# Shaping a nanobody against a nuclear transport factor 2 family protein

Let's begin with a tryptophan. It sits in a helix of our target, a nuclear transport factor 2 family protein from Phenylobacterium sp., within a largely helical site where leucines and alanines mix with charged residues.

Here is the target: MPSQDDTRLTLERYAAAWLKGDLPTLSALYADDIVFTYLGQHGLAGRHEGKPRALAALAEFTRRTGRRLKAVTDVMAGPNLGALVVREAMGPDAVEVTRVLVYTVRGGLMRTCTIYDEDPALIDRLVGDKPL

And here is our starting nanobody: QVQLQESGGGLVQPGGSLRLSCAASGSTSPIVYTGWYRQAPGKQREQVATILFTGSTFYADSVKGRFTISRDNAKNTVYLQMNSLKPEDTAVYYCNAFLIGPGGRSSESWGQGTQVTVSS

The two are predicted to dock like this:
């Protein structure tokens, strides 16, 4: 059964792996059918379905934005839904922004992720219009 | 720090085959993907094929069914098998590796490129 504790533990494992750069653990926490959604008006915006496409989209977003994690400021968990609130530096000027990554979690695996950006215009500029 | 060395380019007739190699040295962890890009004169560099650390592969539409990317982890080498080559495949082919470390800090490495020429 899904639970707040299971959701919280999954998100805490993901955040720790992100801080360490532990790619195998990050990938293992995604469901095979994960759906990653970027909001905004850029070439990576929209739904990326399945683990291979989701990982490719995440890698390409990182390449274009130069994003790097500065802090995980909160881990929020309900029985099915959870969020990571993070501070990330973006672009060559290292502009710090808050991002909220909202996940659905079942069976210890992340099944969806939707990403909410404090400054969508900055993200649109850094990512540009080229599709994945 | 990762260094990439391409090899296997050359001149080939249409319909022929080539196998490109990309040997990685230095640190190969934590590489997210290794891939092949190409650039013809006067054109933008374009993705050809990518292999993720999970083994999943992606191909540009123009090469699907003709090219195969693969990896030999024991040799830290990624291969591009190019079959049924066409004159429009003529380009400099570059190996690329994208790395993500602690906190998502990223870096990118490129090889020097290897010329592939398909003469009609």
């Amino acid at each position: 059964m899904p639970s707040q504790d299971d959701t919280r533990l999954t998100l805490e494992r993901y955040a720790a792996a992100w801080l360490k750069g532990d790619l195998p653990t990050l990938s293992a926490l995604y469901a095979d059918d994960i759906v990653f959604t970027y909001l905004g008006q850029h070439g990576l915006a929209g739904r990326h379905e399945g683990k291979p496409r989701a990982l490719a989209a995440l890698a390409e977003f990182t390449r274009r934005t130069g994003r790097r994690l500065k802090a995980v400021t909160d881990v929020m968990a309900g029985p099915n839904l959870g969020a990571l609130v993070v501070r990330e530096a973006m672009g060559p000027d290292a502009v710090e922004v808050t991002r909220v990554l909202v996940y659905t979690v079942r069976g210890g695996l992340m099944r969806t992720c939707t990403i909410y950006d404090e400054d969508p215009a900055l993200i649109d500029r850094l990512v540009g219009d080229k599709p994945l | 720090q990762v260094q990439l060395q391409e090899s296997g380019g050359g001149l080939v007739q249409p319909g022929g085959s080539l196998r490109l190699s990309c040997a990685a040295s230095g640190s190969t962890s934590p590489i997210v993907y290794t891939g092949w890009y190409r650039q013809a004169p006067g054109k933008q560099r374009e993705q050809v094929a990518t292999i993720l650390f999970t083994g999943s592969t992606f191909y540009a539409d123009s090469v699907k069914g003709r090219f195969t990317i693969s990896r030999d982890n024991a040799k830290n080498t990624v291969y591009l098998q190019m079959n049924s080559l066409k004159p429009e495949d003529t380009a400099v082919y570059y190996c690329n590796a994208f790395l993500i470390g602690p906190g998502g800090r990223s870096s990118e490495s490129w090889g020097q490129g290897t010329q592939v020429t398909v003469s009609s």

We number each chain sequentially, without an antibody scheme. Every structure and outcome here is a computational estimate, and none has been measured.

At the outset, the binder's CDR1 rests Pro30 and Val32 against target Leu23, and its CDR2 places Phe53 there too. CDR3 covers target Ala59, Thr62 and Arg63, and hydrogen-bonds to the backbone of our tryptophan, Trp18. Each step mutates the best design so far, which we call the parent sequence.

## 1. F53Q

Our model suggests that F53Q severely hinders recognition of the target. The binder's Phe53 lies against target Leu23 and Ser27, and with glutamine no reliable complex emerges. A flexible, polar amide probably cannot replace the ring's nonpolar surface. We keep the parent sequence.

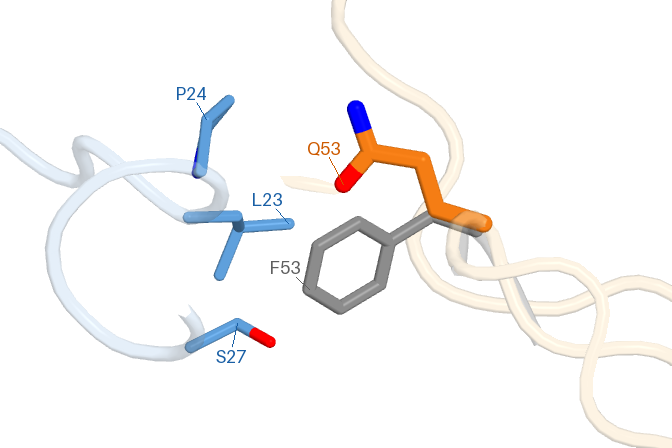
F53Q is laid onto the parent's pose near target Leu23, Pro24 and Ser27, with the old side chain gray, the new one orange and target residues blue. Each close-up shows one of several predicted models, with close polar atoms joined by dashes; the text goes by what most predictions agree on, which may be fewer bonds.

## 2. G101N

Within the binder, G101N sharply decreases predicted affinity. Gly101 in CDR3 only grazes target Gly21, yet the asparagine variant cannot be placed with confidence. The loop may need glycine's small size or unusual backbone freedom, and glycine stays.

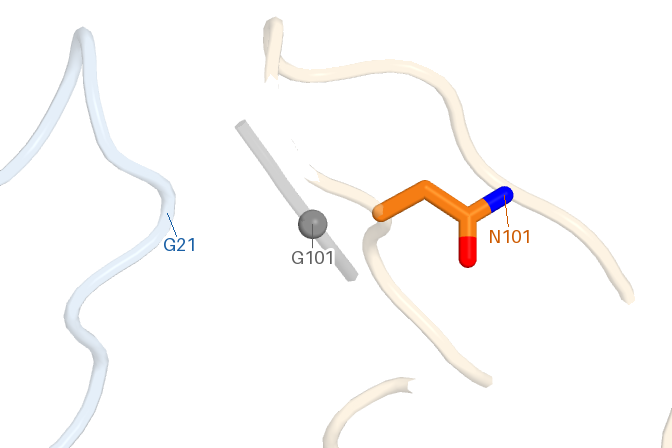
G101N appears beside target Gly21.

## 3. F98W

Our calculations indicate that F98W strongly disfavors complex formation. Phe98 in CDR3 sits against target Ala59, Thr62 and Arg63, whereas tryptophan yields no convincing arrangement. Its larger ring system may crowd this helix, so we leave the mutation behind.

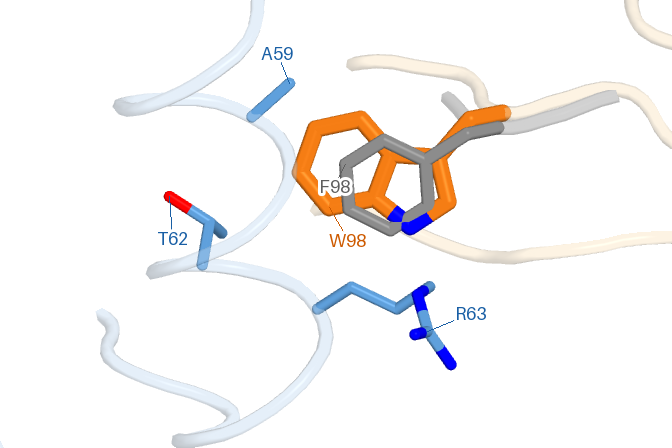
F98W is overlaid on the parent's pose by target Ala59, Thr62 and Arg63.

## 4. P30N

If the binder is given P30N, it is expected to bind better. Proline presses on target Leu23, while asparagine only brushes Gly21 and Leu23. Elsewhere, binder Arg105 now settles against target Arg68. The local contacts hardly explain the gain, though removing a rigid proline may let the loops adjust. Asn30 enters the parent sequence.

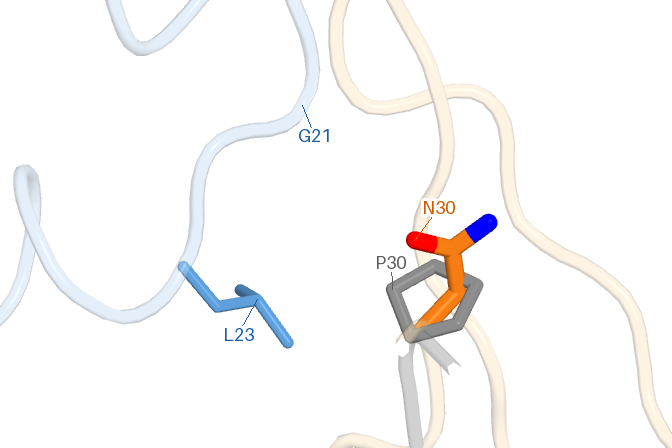
P30N is shown with target Gly21 and Leu23.

## 5. I100L

With I100L, the modelled association seems to deteriorate. Ile100 in CDR3 leans on target Thr62, while leucine makes only glancing contact with Gly21, Leu23 and Leu26. Binder Arg105 also loses its packing against target Arg68. Moving the side chain's branch point apparently loosens the fit in this setting, so we retain isoleucine.

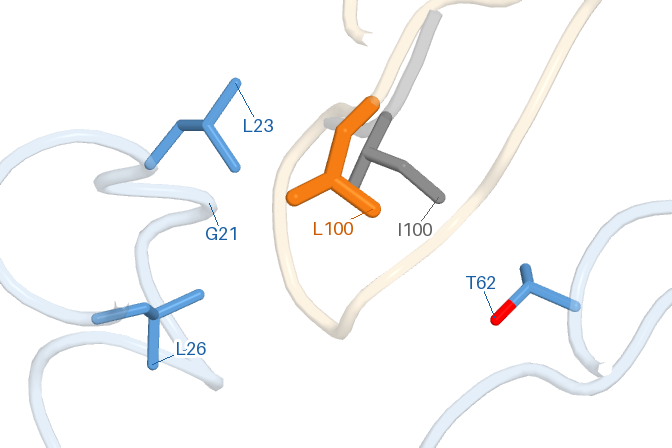
I100L appears among target Gly21, Leu23, Leu26 and Thr62.

## 6. F98D, G101Y and G103F

Our model suggests that F98D, G101Y and G103F together greatly hinder recognition. In the parent's CDR3, Phe98 covers the helix around target Thr62, Gly101 skims target Trp18 and Gly21, and Gly103 forms backbone hydrogen bonds with target Trp18, Leu19 and Leu69. The variant has no dependable bound structure. Either the new charge or the added bulk could be responsible, and we discard the set.

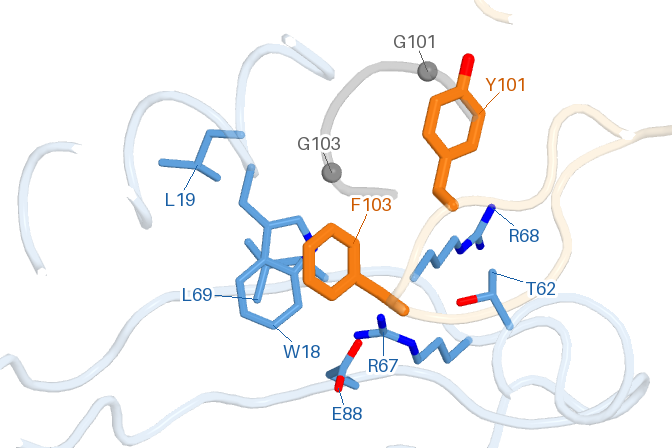
G103F and G101Y are laid onto the parent's pose near target Trp18, Leu19, Arg68 and Leu69.

## 7. G104P

The G104P change greatly decreases the binder's computed affinity. Gly104 in CDR3 lightly meets target Trp18, Thr62 and Arg67, and with proline the binding geometry becomes uncertain. Proline restricts the backbone and lacks an amide hydrogen, which could disturb this hydrogen-bonded stretch. The parent sequence stands.

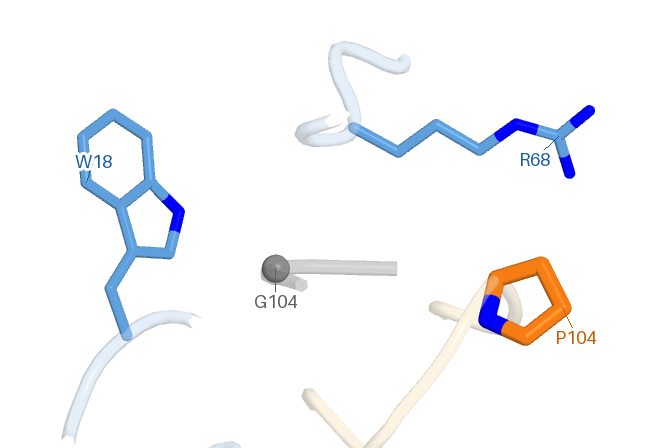
G104P is superimposed on the parent's pose beside target Trp18 and Arg68.

## 8. P102G

Our calculations indicate that P102G disfavors complex formation. Pro102 in CDR3 rests on target Lys20, whereas glycine merely skims the stretch from Trp18 to Gly21. Packing between binder Arg105 and target Arg68 also disappears. Proline probably supplies both contact surface and loop stiffness, and we keep it.

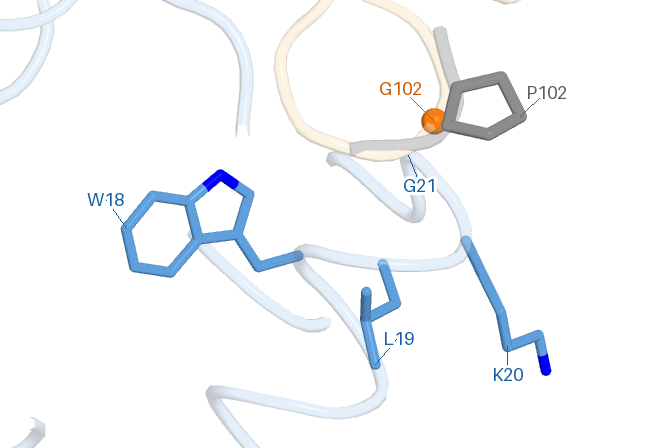
P102G is shown with target Trp18, Leu19, Lys20 and Gly21.

## 9. Y33F

Given Y33F, the binder is predicted to bind worse. Both rings at this CDR1 position lie against target Ala59, so the contacts leave the loss unexplained. The hydroxyl may suit nearby polar groups, such as target Glu60. Tyrosine stays.

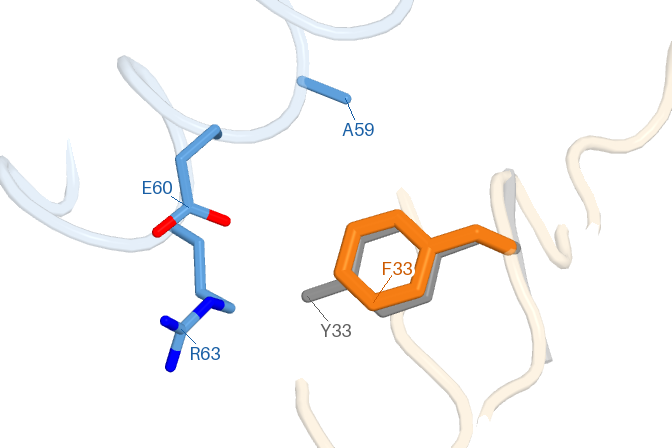
Y33F appears beside target Ala59, Glu60 and Arg63.

## 10. I31M, L52R and F98H

With I31M, L52R and F98H, the modelled association seems to deteriorate badly. In the parent, binder Ile31 grazes target Leu23, binder Leu52 brushes target Pro52, Leu55 and Ala56, and binder Phe98 holds its usual place. No trustworthy complex is found for the variant. Arginine and histidine may be too polar here, but we cannot single out a culprit. None carries forward.

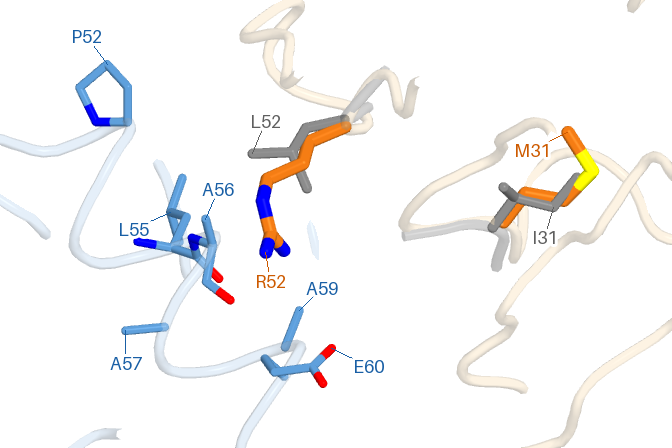
L52R and I31M are overlaid on the parent's pose, with target residues including Pro52, Leu55, Ala56 and Glu60.

## 11. F98M, G101D and G103K

Our model suggests that F98M, G101D and G103K severely hinder recognition. We again alter the binder's ring over target Thr62 and its glycines near target Trp18, and again get no credible placement. Charged side chains may distort the loop, and methionine cannot be judged separately. The parent sequence is unchanged.

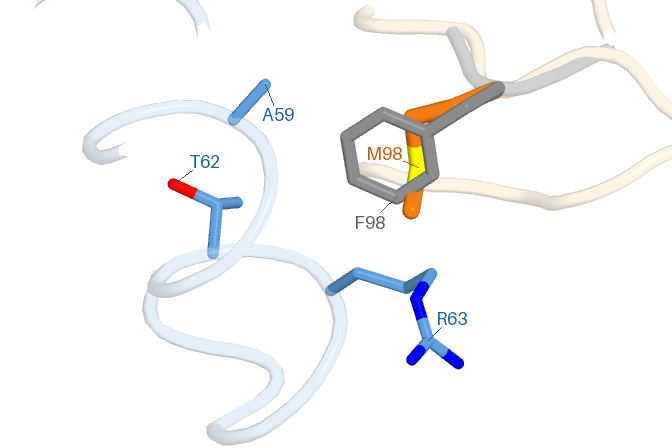
F98M is laid onto the parent's pose against target Ala59, Thr62 and Arg63.

## 12. F53G

Within the binder, F53G steeply decreases predicted affinity. Glycine removes the ring that covers target Leu23 and Ser27, leaving no well-defined complex. Together with the glutamine result, this suggests that the patch needs a substantial hydrophobic partner. We keep Phe53.

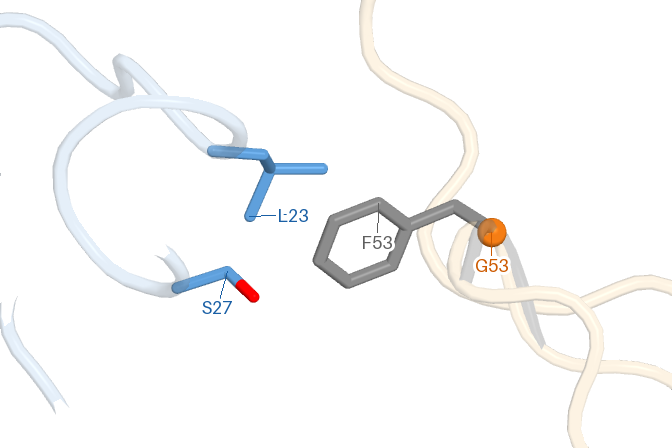
F53G is superimposed on the parent's pose near target Leu23 and Ser27.

## 13. V32W, I100L and S107R

Our calculations indicate that V32W, I100L and S107R together favor complex formation. Where binder Val32 meets target Leu23, tryptophan spans Trp18, Leu23, Leu58, Ala59 and Thr62. Binder position 100 moves from target Thr62 to Trp18, Gly21 and Leu23, while position 107 makes no lasting contact before or after. Binder Gly104 gains a backbone hydrogen bond to target Trp18, although binder Pro102 loses its packing on target Lys20.

Remember that I100L alone is predicted to hurt. Perhaps tryptophan covers the surface that leucine vacates, but no variant isolates its contribution. All three mutations join the parent sequence.

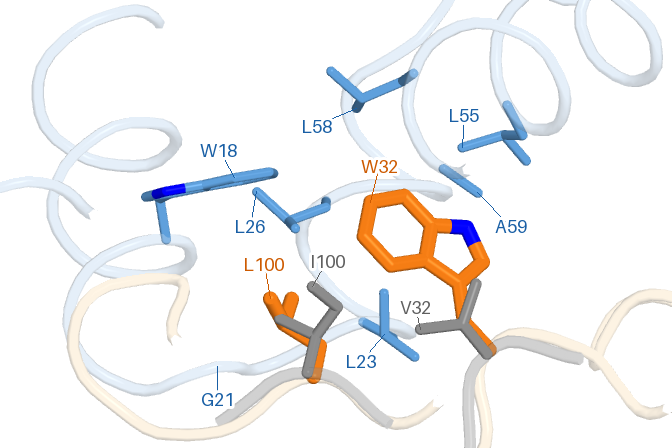
V32W and I100L appear among target residues including Trp18, Gly21, Leu23, Leu58 and Ala59.

## 14. L52F

If the binder is given L52F, it is expected to bind far worse. Leu52 in CDR2 now nestles against target Leu55 and Ala56, while phenylalanine keeps only Ala56. Target Trp18 also loses its packing with binder Trp32 and Leu100, and its hydrogen bond with binder Gly104. The bulkier ring may shift the whole binder, and we keep leucine.

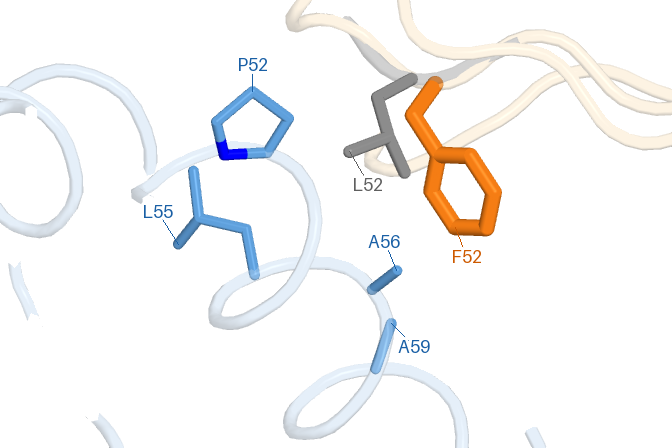
L52F is shown with target Pro52, Leu55, Ala56 and Ala59.

## 15. F98L

With F98L, the modelled association seems to improve. Leucine keeps phenylalanine's contacts with target Ala59 and Arg63 but gives up Thr62. Meanwhile, binder Asn30 closes on target Leu23, and binder Leu52 on target Pro52. With binder Trp32 already covering target Thr62, a smaller hydrophobic residue may let the surfaces settle together, consistent with the crowding we suspect for F98W. We adopt Leu98.

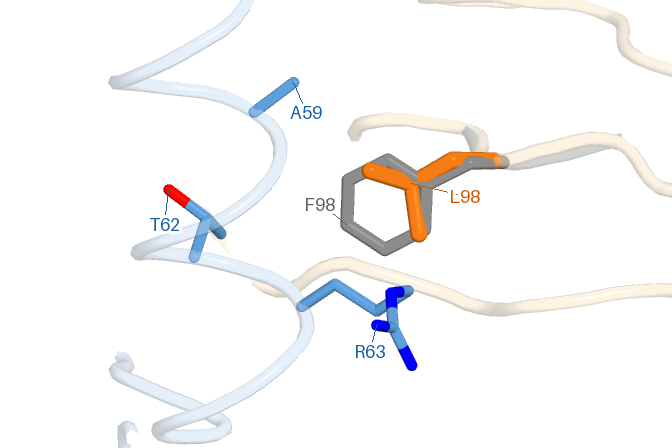
F98L appears against target Ala59, Thr62 and Arg63.

## 16. G103S

Our model suggests that G103S does not appreciably affect recognition. Glycine and serine at this CDR3 position both hydrogen-bond to target Leu19 and Leu69. These bonds run backbone to backbone, which probably explains why a small side chain is tolerated. Without a clear gain, glycine stays.

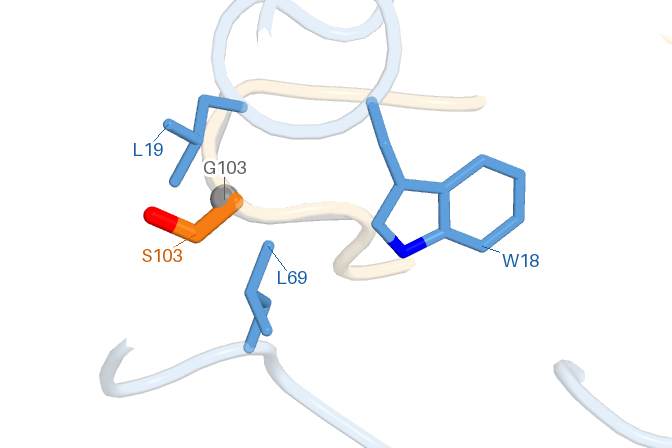
G103S is shown beside target Trp18, Leu19 and Leu69.

## What this target wants

The best design comes from step 15. It carries P30N, V32W, F98L, I100L and S107R, and is predicted to bind far better than the starting nanobody, with a confidently modelled interface.

Here is its sequence: QVQLQESGGGLVQPGGSLRLSCAASGSTSNIWYTGWYRQAPGKQREQVATILFTGSTFYADSVKGRFTISRDNAKNTVYLQMNSLKPEDTAVYYCNALLLGPGGRSRESWGQGTQVTVSS

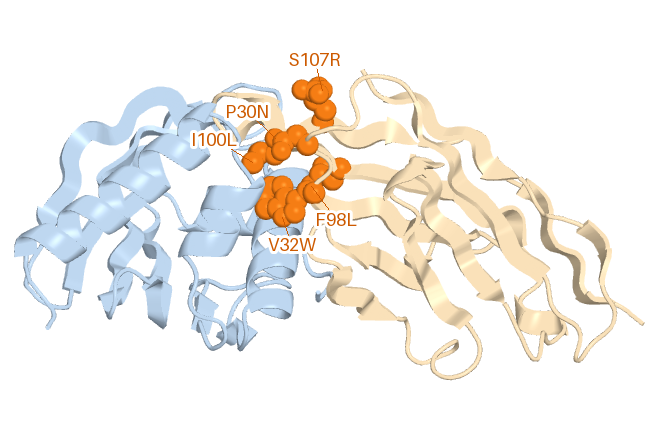
The final complex shows the target in pale blue and the binder in pale orange, with side chains that differ from the start as orange spheres.

The predictions favor fitted hydrophobic cover for the target's helices. Binder Trp32 bridges target Trp18, Leu23 and the helix around Ala59, with binder Leu100 alongside, a leucine favored only in combination. Binder Phe53 covers target Leu23, Ser27 and Leu55, and the untested binder Phe58 covers target Pro52, Arg53 and Ala56. At binder positions 52 and 98, leucine is preferred to phenylalanine.

Polar contacts complete the modelled interface. Binder Asn30 hydrogen-bonds to the backbone of target Gly21, binder Tyr33 bonds to target Glu60, and binder Glu108 forms a salt bridge with target Arg63. In CDR3, small residues at 103 and 104 offer their backbone to target Trp18, Leu19 and Leu69.

Finally, the predictions argue against stripping the binder's ring at 53 or hydroxyl at 33, enlarging 52 or 98, or disturbing CDR3 with asparagine at 101, glycine at 102 or proline at 104.